Researcher: The target is an electron transfer flavoprotein subunit alpha/FixB family protein from Pseudomonadota. Its sequence is MTDRKNILMVAAEKQAEALRMASGLTLLDDAVRIVAWGKLPDEPAVAEQMEALAFAEVPLDELEASSSGMGVLARQIIDNDVVFIV

The binder is a nanobody, starting as QVQLQESGGGLVQPGGSLRLSCAASGFLFIFKEMSWVRQAPGEGREWVSYITLAGKRKYYADSVKGRFTIARDNVKNTLYLLMDSLKSDDTAVYYCARNFGPPNYYNDLEYMDVWGQGTQVTVSS

Co-folded model of the target and the binder:
Amino acid sequence: MTDRKNILMVAAEKQAEALRMASGLTLLDDAVRIVAWGKLPDEPAVAEQMEALAFAEVPLDELEASSSGMGVLARQIIDNDVVFIV
Amino acid sequence: QVQLQESGGGLVQPGGSLRLSCAASGFLFIFKEMSWVRQAPGEGREWVSYITLAGKRKYYADSVKGRFTIARDNVKNTLYLLMDSLKSDDTAVYYCARNFGPPNYYNDLEYMDVWGQGTQVTVSS
Repeated sequence: MTDRKNILMVAAEKQAEALRMASGLTLLDDAVRIVAWGKLPDEPAVAEQMEALAFAEVPLDELEASSSGMGVLARQIIDNDVVFIV
Repeated sequence: QVQLQESGGGLVQPGGSLRLSCAASGFLFIFKEMSWVRQAPGEGREWVSYITLAGKRKYYADSVKGRFTIARDNVKNTLYLLMDSLKSDDTAVYYCARNFGPPNYYNDLEYMDVWGQGTQVTVSS
């Protein structure tokens, strides 16, 4: 595959693992973005991963567990080429 | 709640300069691409400029390229638009907007989900 892909990482249950996977995916030339279902944990390991992701320019949204958050999630799923759910 | 609030608009003579500010709250500002959009009287909204999270990429509409500079301060959660060499055609309400979706939609107004109330810029002799 030679074309750049739009990759969506959905951080649902294993949010810290989802962030690590997103960081790994930035080693490819694909465009990675993250949606977290709810707020990310306030932990040092998560904060370190978030700093690295911001520097790598990986966008991140914290979505409400509500119908409006579900609507945003659905839009993001449609707009990306590859979706991971963790 | 999620909010964007513009400020810094005003009346200026042609050739003049202004700096617009946009204060962001209620979301992770550093993790969102941001845009400026303007609306001249009687016209639709026109995308003006876009900036990535760390500012590594900045894009401008052809009509403002070389005269406007987009910037952000991720410590203060503030987006800026520095406008130089202003022309009467720049008269508009200026909005800051939060982008979403993949980066190929950077100038697509349908992929901007949070908008400020706008600040008026008037360029008049």

With each chain numbered sequentially, where is the site?

Modeller: It spans helix, loop and strand between target M50 and E62, along with N6, A31, R33 and residues from R75 to N80. All structures and binding changes here are computed predictions, not observations.

Researcher: In the first round, do F to L at position 31 and K to H at position 32 reduce affinity?

Modeller: Yes, predicted affinity falls sharply. In CDR1, F31 rests against target M50, L53, A54 and L60, while K32 forms a salt bridge with target D61. The variant cannot be placed reliably, and neither swap can be singled out.

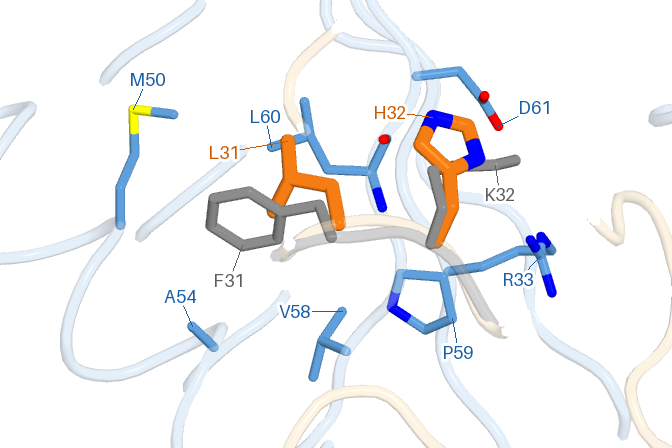
F to L at 31 and K to H at 32, overlaid on the earlier pose near target M50, L60 and D61, with old side chains gray, new ones orange and the target blue. Dashes in these pictures mark polar contacts in a single prediction; a bond that most other predictions lack is treated as absent in the text.

Researcher: Your verdict on K to R at position 32: tighter, looser or the same?

Modeller: About the same, as modelled, so the starting design remains the current lead. Arginine preserves the bridge to target D61 and the like charge beside target R33. Binder I30 loses its contact with target A54.

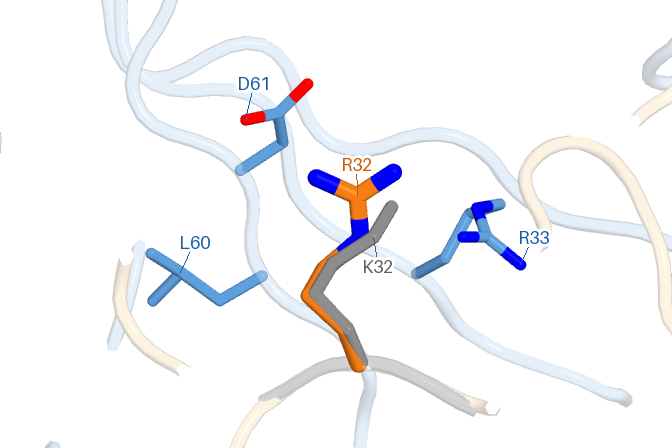
K to R at 32, with target R33, L60 and D61.

Researcher: Would G to T at position 55 with P to N at position 102 be a step backward?

Modeller: Yes, predicted binding worsens greatly. In CDR2, G55's backbone hydrogen-bonds to target E57; in CDR3, P102 lies against target N6 and D79. Replacing glycine or proline may reshape a loop, but there is no dependable pose to show that.

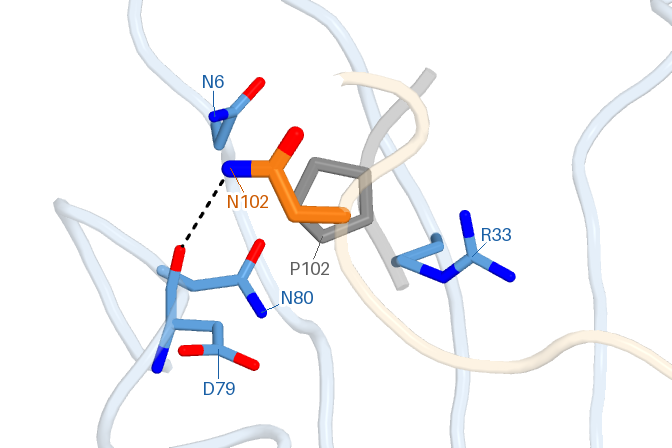
P to N at 102, with target N6, R33, D79 and N80.

Researcher: Do L to V at position 53 and Y to W at position 111 make the association less stable?

Modeller: Yes, it is predicted to be less stable. In CDR2, valine loses leucine's contact with target V58 and backbone hydrogen bond to E57. In CDR3, tryptophan keeps touching target R75 and D79 and adds Q76, but loses tyrosine's hydrogen bond to D79. Either swap could be responsible.

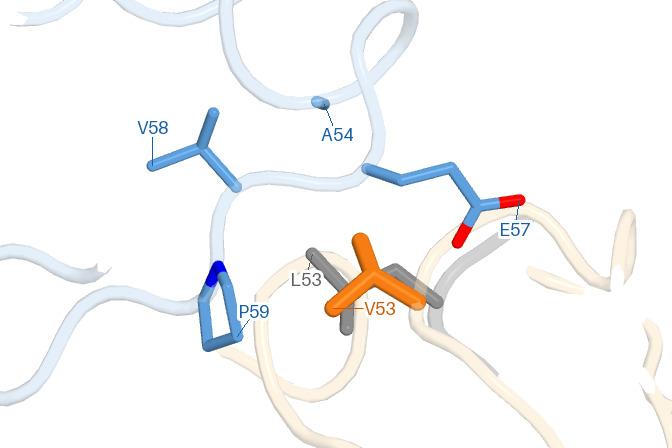
L to V at 53, with target E57, V58 and P59.

Researcher: Does L to P at position 53 reduce affinity?

Modeller: No, it raises predicted affinity and becomes the current lead. Proline touches only target E57, giving up the backbone bond and the contacts with V58 and P59, and binder I30 eases away from target A54. These losses don't explain the gain; perhaps proline stiffens the loop favorably.

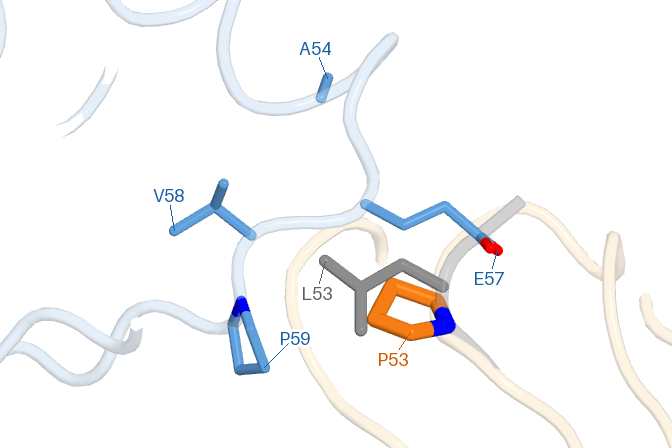
L to P at 53, with target A54, E57, V58 and P59.

Researcher: Is F to W at position 100 tighter, looser or the same?

Modeller: Looser, by prediction. This CDR3 residue still leans on target R75, adding contact with Q76 and backbone hydrogen bonds to R33 and Q76. The extra contacts leave the decline unexplained.

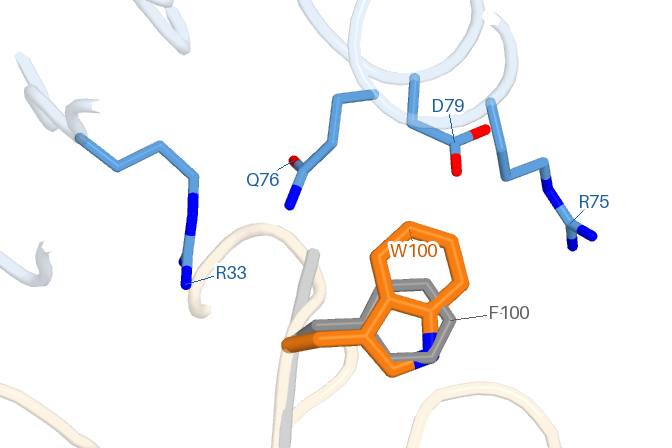
F to W at 100, with target R33, R75, Q76 and D79.

Researcher: Would K to L at position 56 be a step backward?

Modeller: No, the prediction is more like standing still, so lysine stays. Leucine loses a hydrogen bond to target F55's backbone but retains the packing and backbone bond with E57, which may matter more to CDR2.

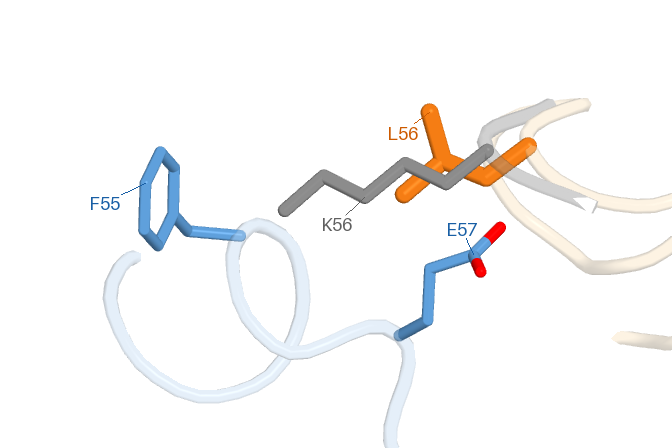
K to L at 56, with target F55 and E57.

Researcher: Does F to L at position 31, alone, destabilize the association?

Modeller: Yes, computed stability drops. Leucine touches the same target residues and keeps the backbone-to-backbone bond with L60, while nearby contacts shift. The larger, flat ring probably fills this hydrophobic patch better.

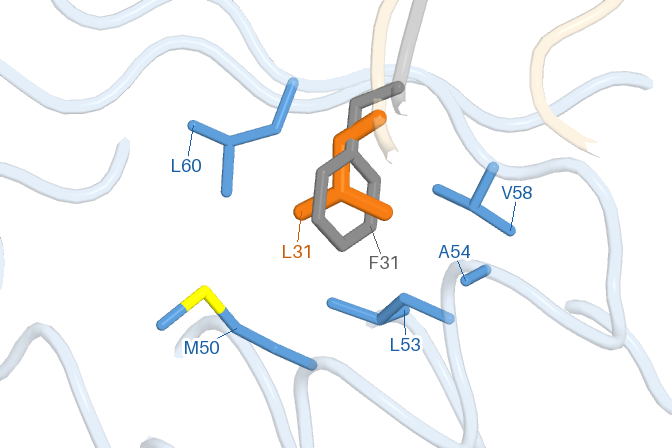
F to L at 31, with target M50, L53, A54 and L60.

Researcher: Do K to Y at position 32 and E to D at position 110 reduce affinity?

Modeller: Yes, the predicted loss is large. Tyrosine cannot reproduce K32's salt bridge to target D61, and shortening CDR3's E110 might disturb its backbone hydrogen bond with target R75. With both changed and no trustworthy placement, the cause is uncertain.

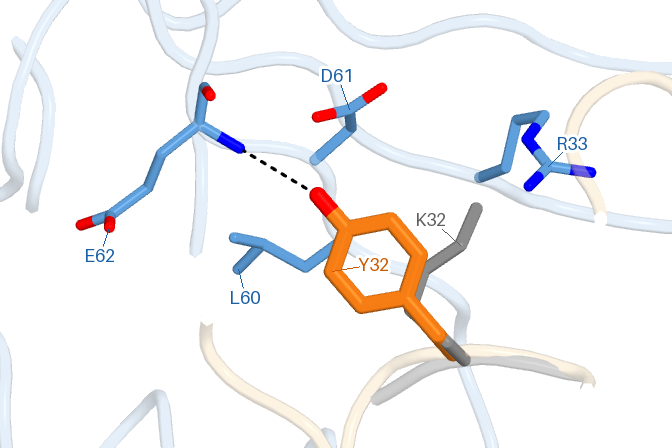
K to Y at 32, with target R33, D61 and E62.

Researcher: What is the verdict on R to H at position 57?

Modeller: Much the same predicted binding, so the swap isn't kept. Either side chain at this CDR2 position only grazes target E57.

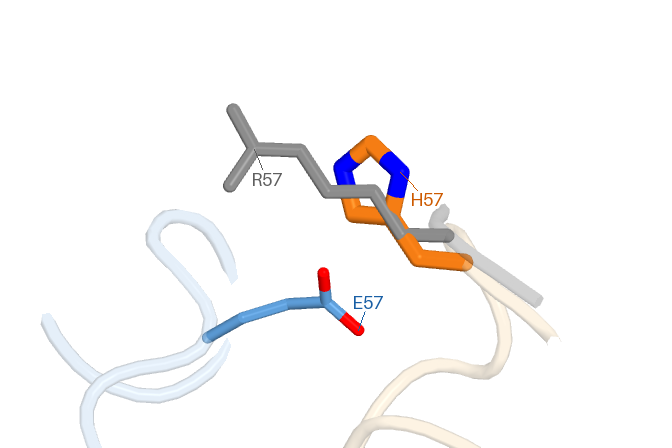
R to H at 57, with target E57.

Researcher: Would P to G at position 102 set the binder back?

Modeller: Yes, modelled binding worsens. Glycine gives up proline's packing against target N6 and D79 and merely brushes R33. Among other shifts, binder G101 loses its backbone bond to target R33. Proline plausibly provides both surface and loop shape.

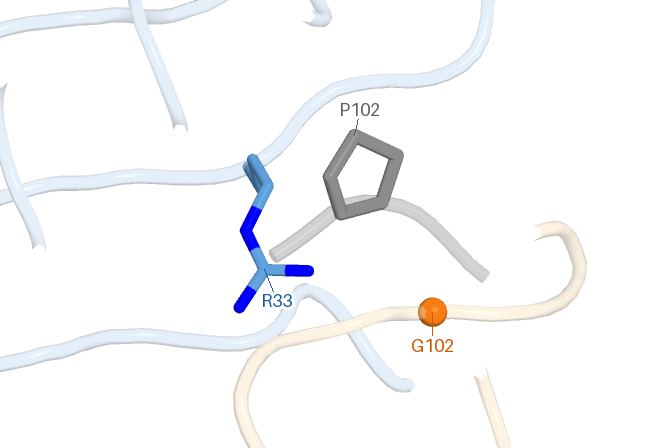
P to G at 102 near target R33, with the old binder overlaid on the new pose.

Researcher: Does L to Q at position 28 make the association less stable?

Modeller: Yes, it is expected to be less stable. This CDR1 residue trades packing against target E62 for a hydrogen bond to it, which may not repay the cost of taking polar groups out of water.

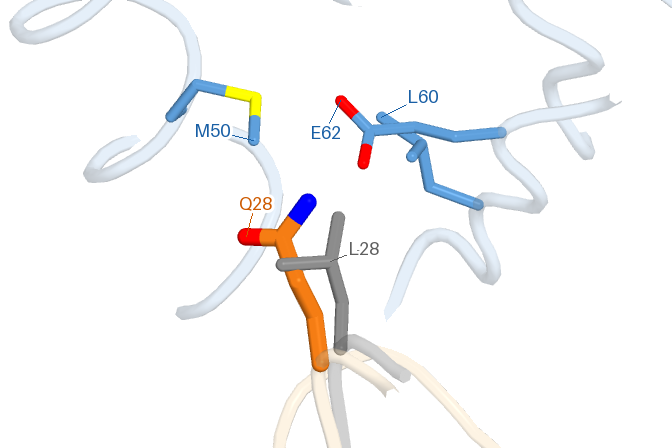
L to Q at 28, with target M50, L60 and E62.

Researcher: Does R to K at position 57 lower affinity?

Modeller: No, predicted affinity is about level, and arginine stays. Lysine likewise scarcely reaches target E57, suggesting this side chain contributes little.

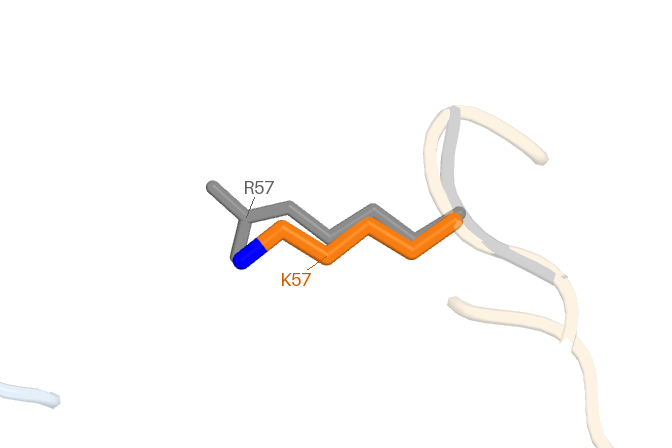
R to K at 57, with no target residue close enough to draw.

Researcher: Are K to R at position 56 and N to Q at position 104 together tighter, looser or the same?

Modeller: Tighter, as predicted, and both enter the current lead. Arginine retains lysine's contacts and adds a salt bridge to target E57. In CDR3, glutamine keeps asparagine's hydrogen bond to target N6. The bridge is a plausible cause, but this round doesn't separate the swaps.

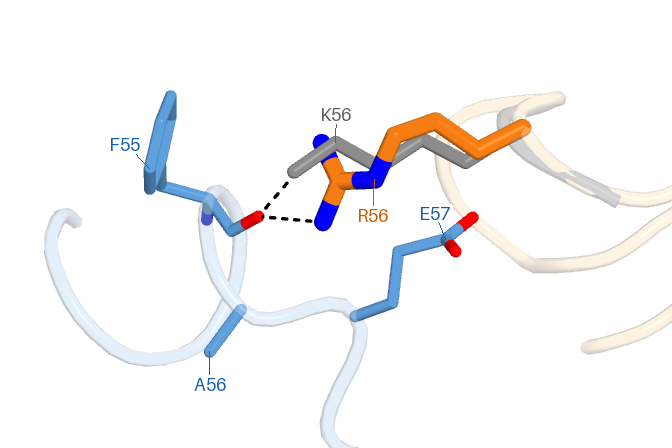
K to R at 56, with target F55, A56 and E57.

Researcher: Would I to R at position 30 be a step backward?

Modeller: No, it is a predicted step forward and joins the current lead. Isoleucine hardly meets target A54, whereas arginine forms a salt bridge with target E51. An underused CDR1 position apparently gains a charged partner on the helix.

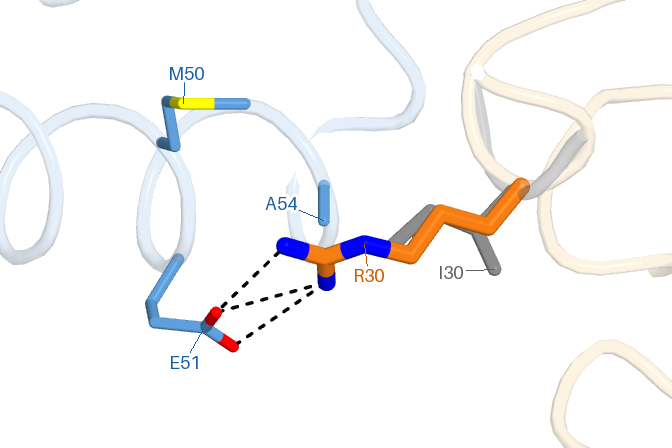
I to R at 30, with target M50, E51 and A54.

Researcher: Do R to K at position 30 and F to Y at position 31 destabilize the association?

Modeller: Yes, computed stability falls steeply. Lysine keeps the bridge to target E51. Tyrosine gains a hydrogen bond to target M50's backbone but loses contact with target L53. Its hydroxyl may suit the hydrophobic patch poorly, though lysine could share the blame.

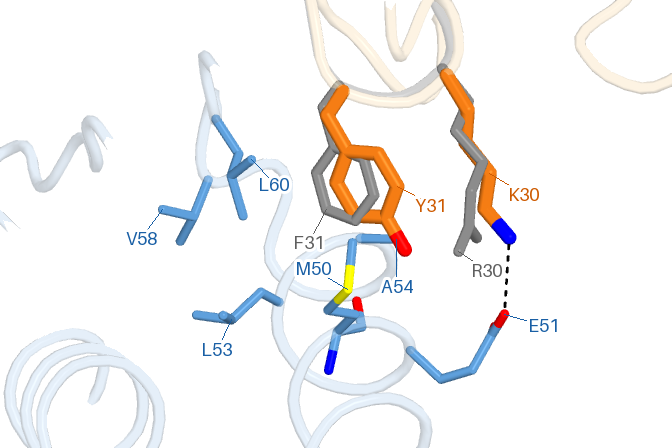
R to K at 30 and F to Y at 31, with target M50, E51, L53 and L60.

Researcher: Does T to S at position 52 reduce affinity?

Modeller: No, predicted affinity is roughly unchanged, so threonine stays. Serine keeps this CDR2 hydrogen bond to target E57, suggesting the hydroxyl suffices. Binder R57 also gains a salt bridge to that glutamate, without evident net benefit.

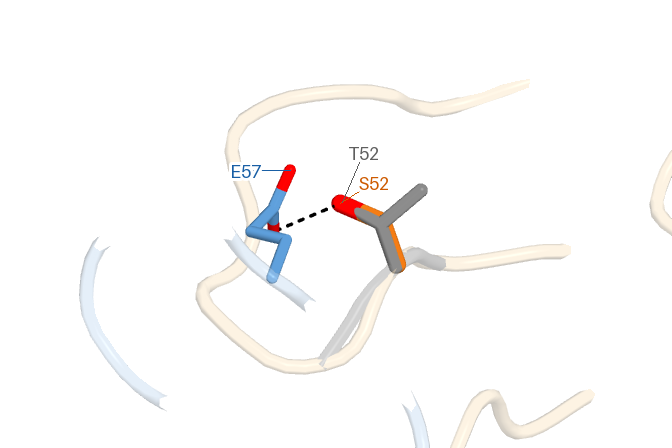
T to S at 52, with target E57.

Researcher: Which design comes out best?

Modeller: The one carrying R30, P53, R56 and Q104, predicted to bind far better than the start, with a confidently modelled interface. Its sequence is QVQLQESGGGLVQPGGSLRLSCAASGFLFRFKEMSWVRQAPGEGREWVSYITPAGRRKYYADSVKGRFTIARDNVKNTLYLLMDSLKSDDTAVYYCARNFGPPQYYNDLEYMDVWGQGTQVTVSS

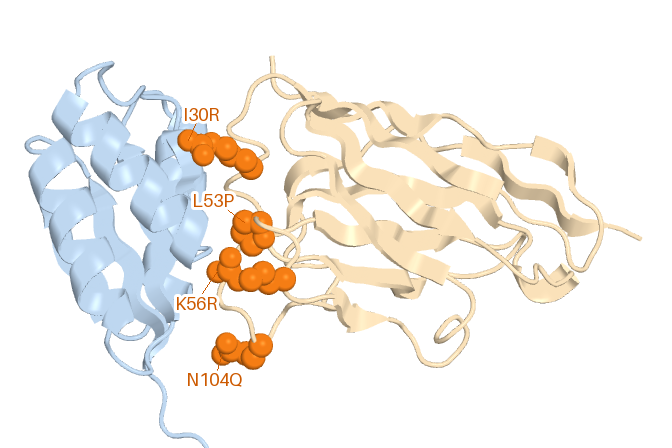
The final complex, with the target pale blue, the binder pale orange and side chains that differ from the start as orange spheres.

Researcher: What does this target want from a binder?

Modeller: In CDR1, the predictions favor phenylalanine at 31 on the hydrophobic patch of target M50, L53, A54 and L60. They favor positive charges on either side, arginine at 30 for target E51 and lysine or arginine at 32 for target D61, with leucine at 28 against target E62.

In CDR2, they favor surrounding target E57 with a hydroxyl at 52, proline at 53 and backbone hydrogen bonds from 54 to 56. Arginine at 56 is favored together with glutamine at 104, while position 57 tolerates the swaps tried. In CDR3, phenylalanine at 100 and proline at 102 are preferred against target R75, N6 and D79, with less direct support for tyrosine at 111.

They argue against leucine or possibly tyrosine at 31, glutamine at 28, tryptophan at 100 and glycine at 102. Removing the charge at 32 also looks risky, though that evidence comes only from paired swaps. An added hydrogen bond is no guarantee of tighter predicted binding.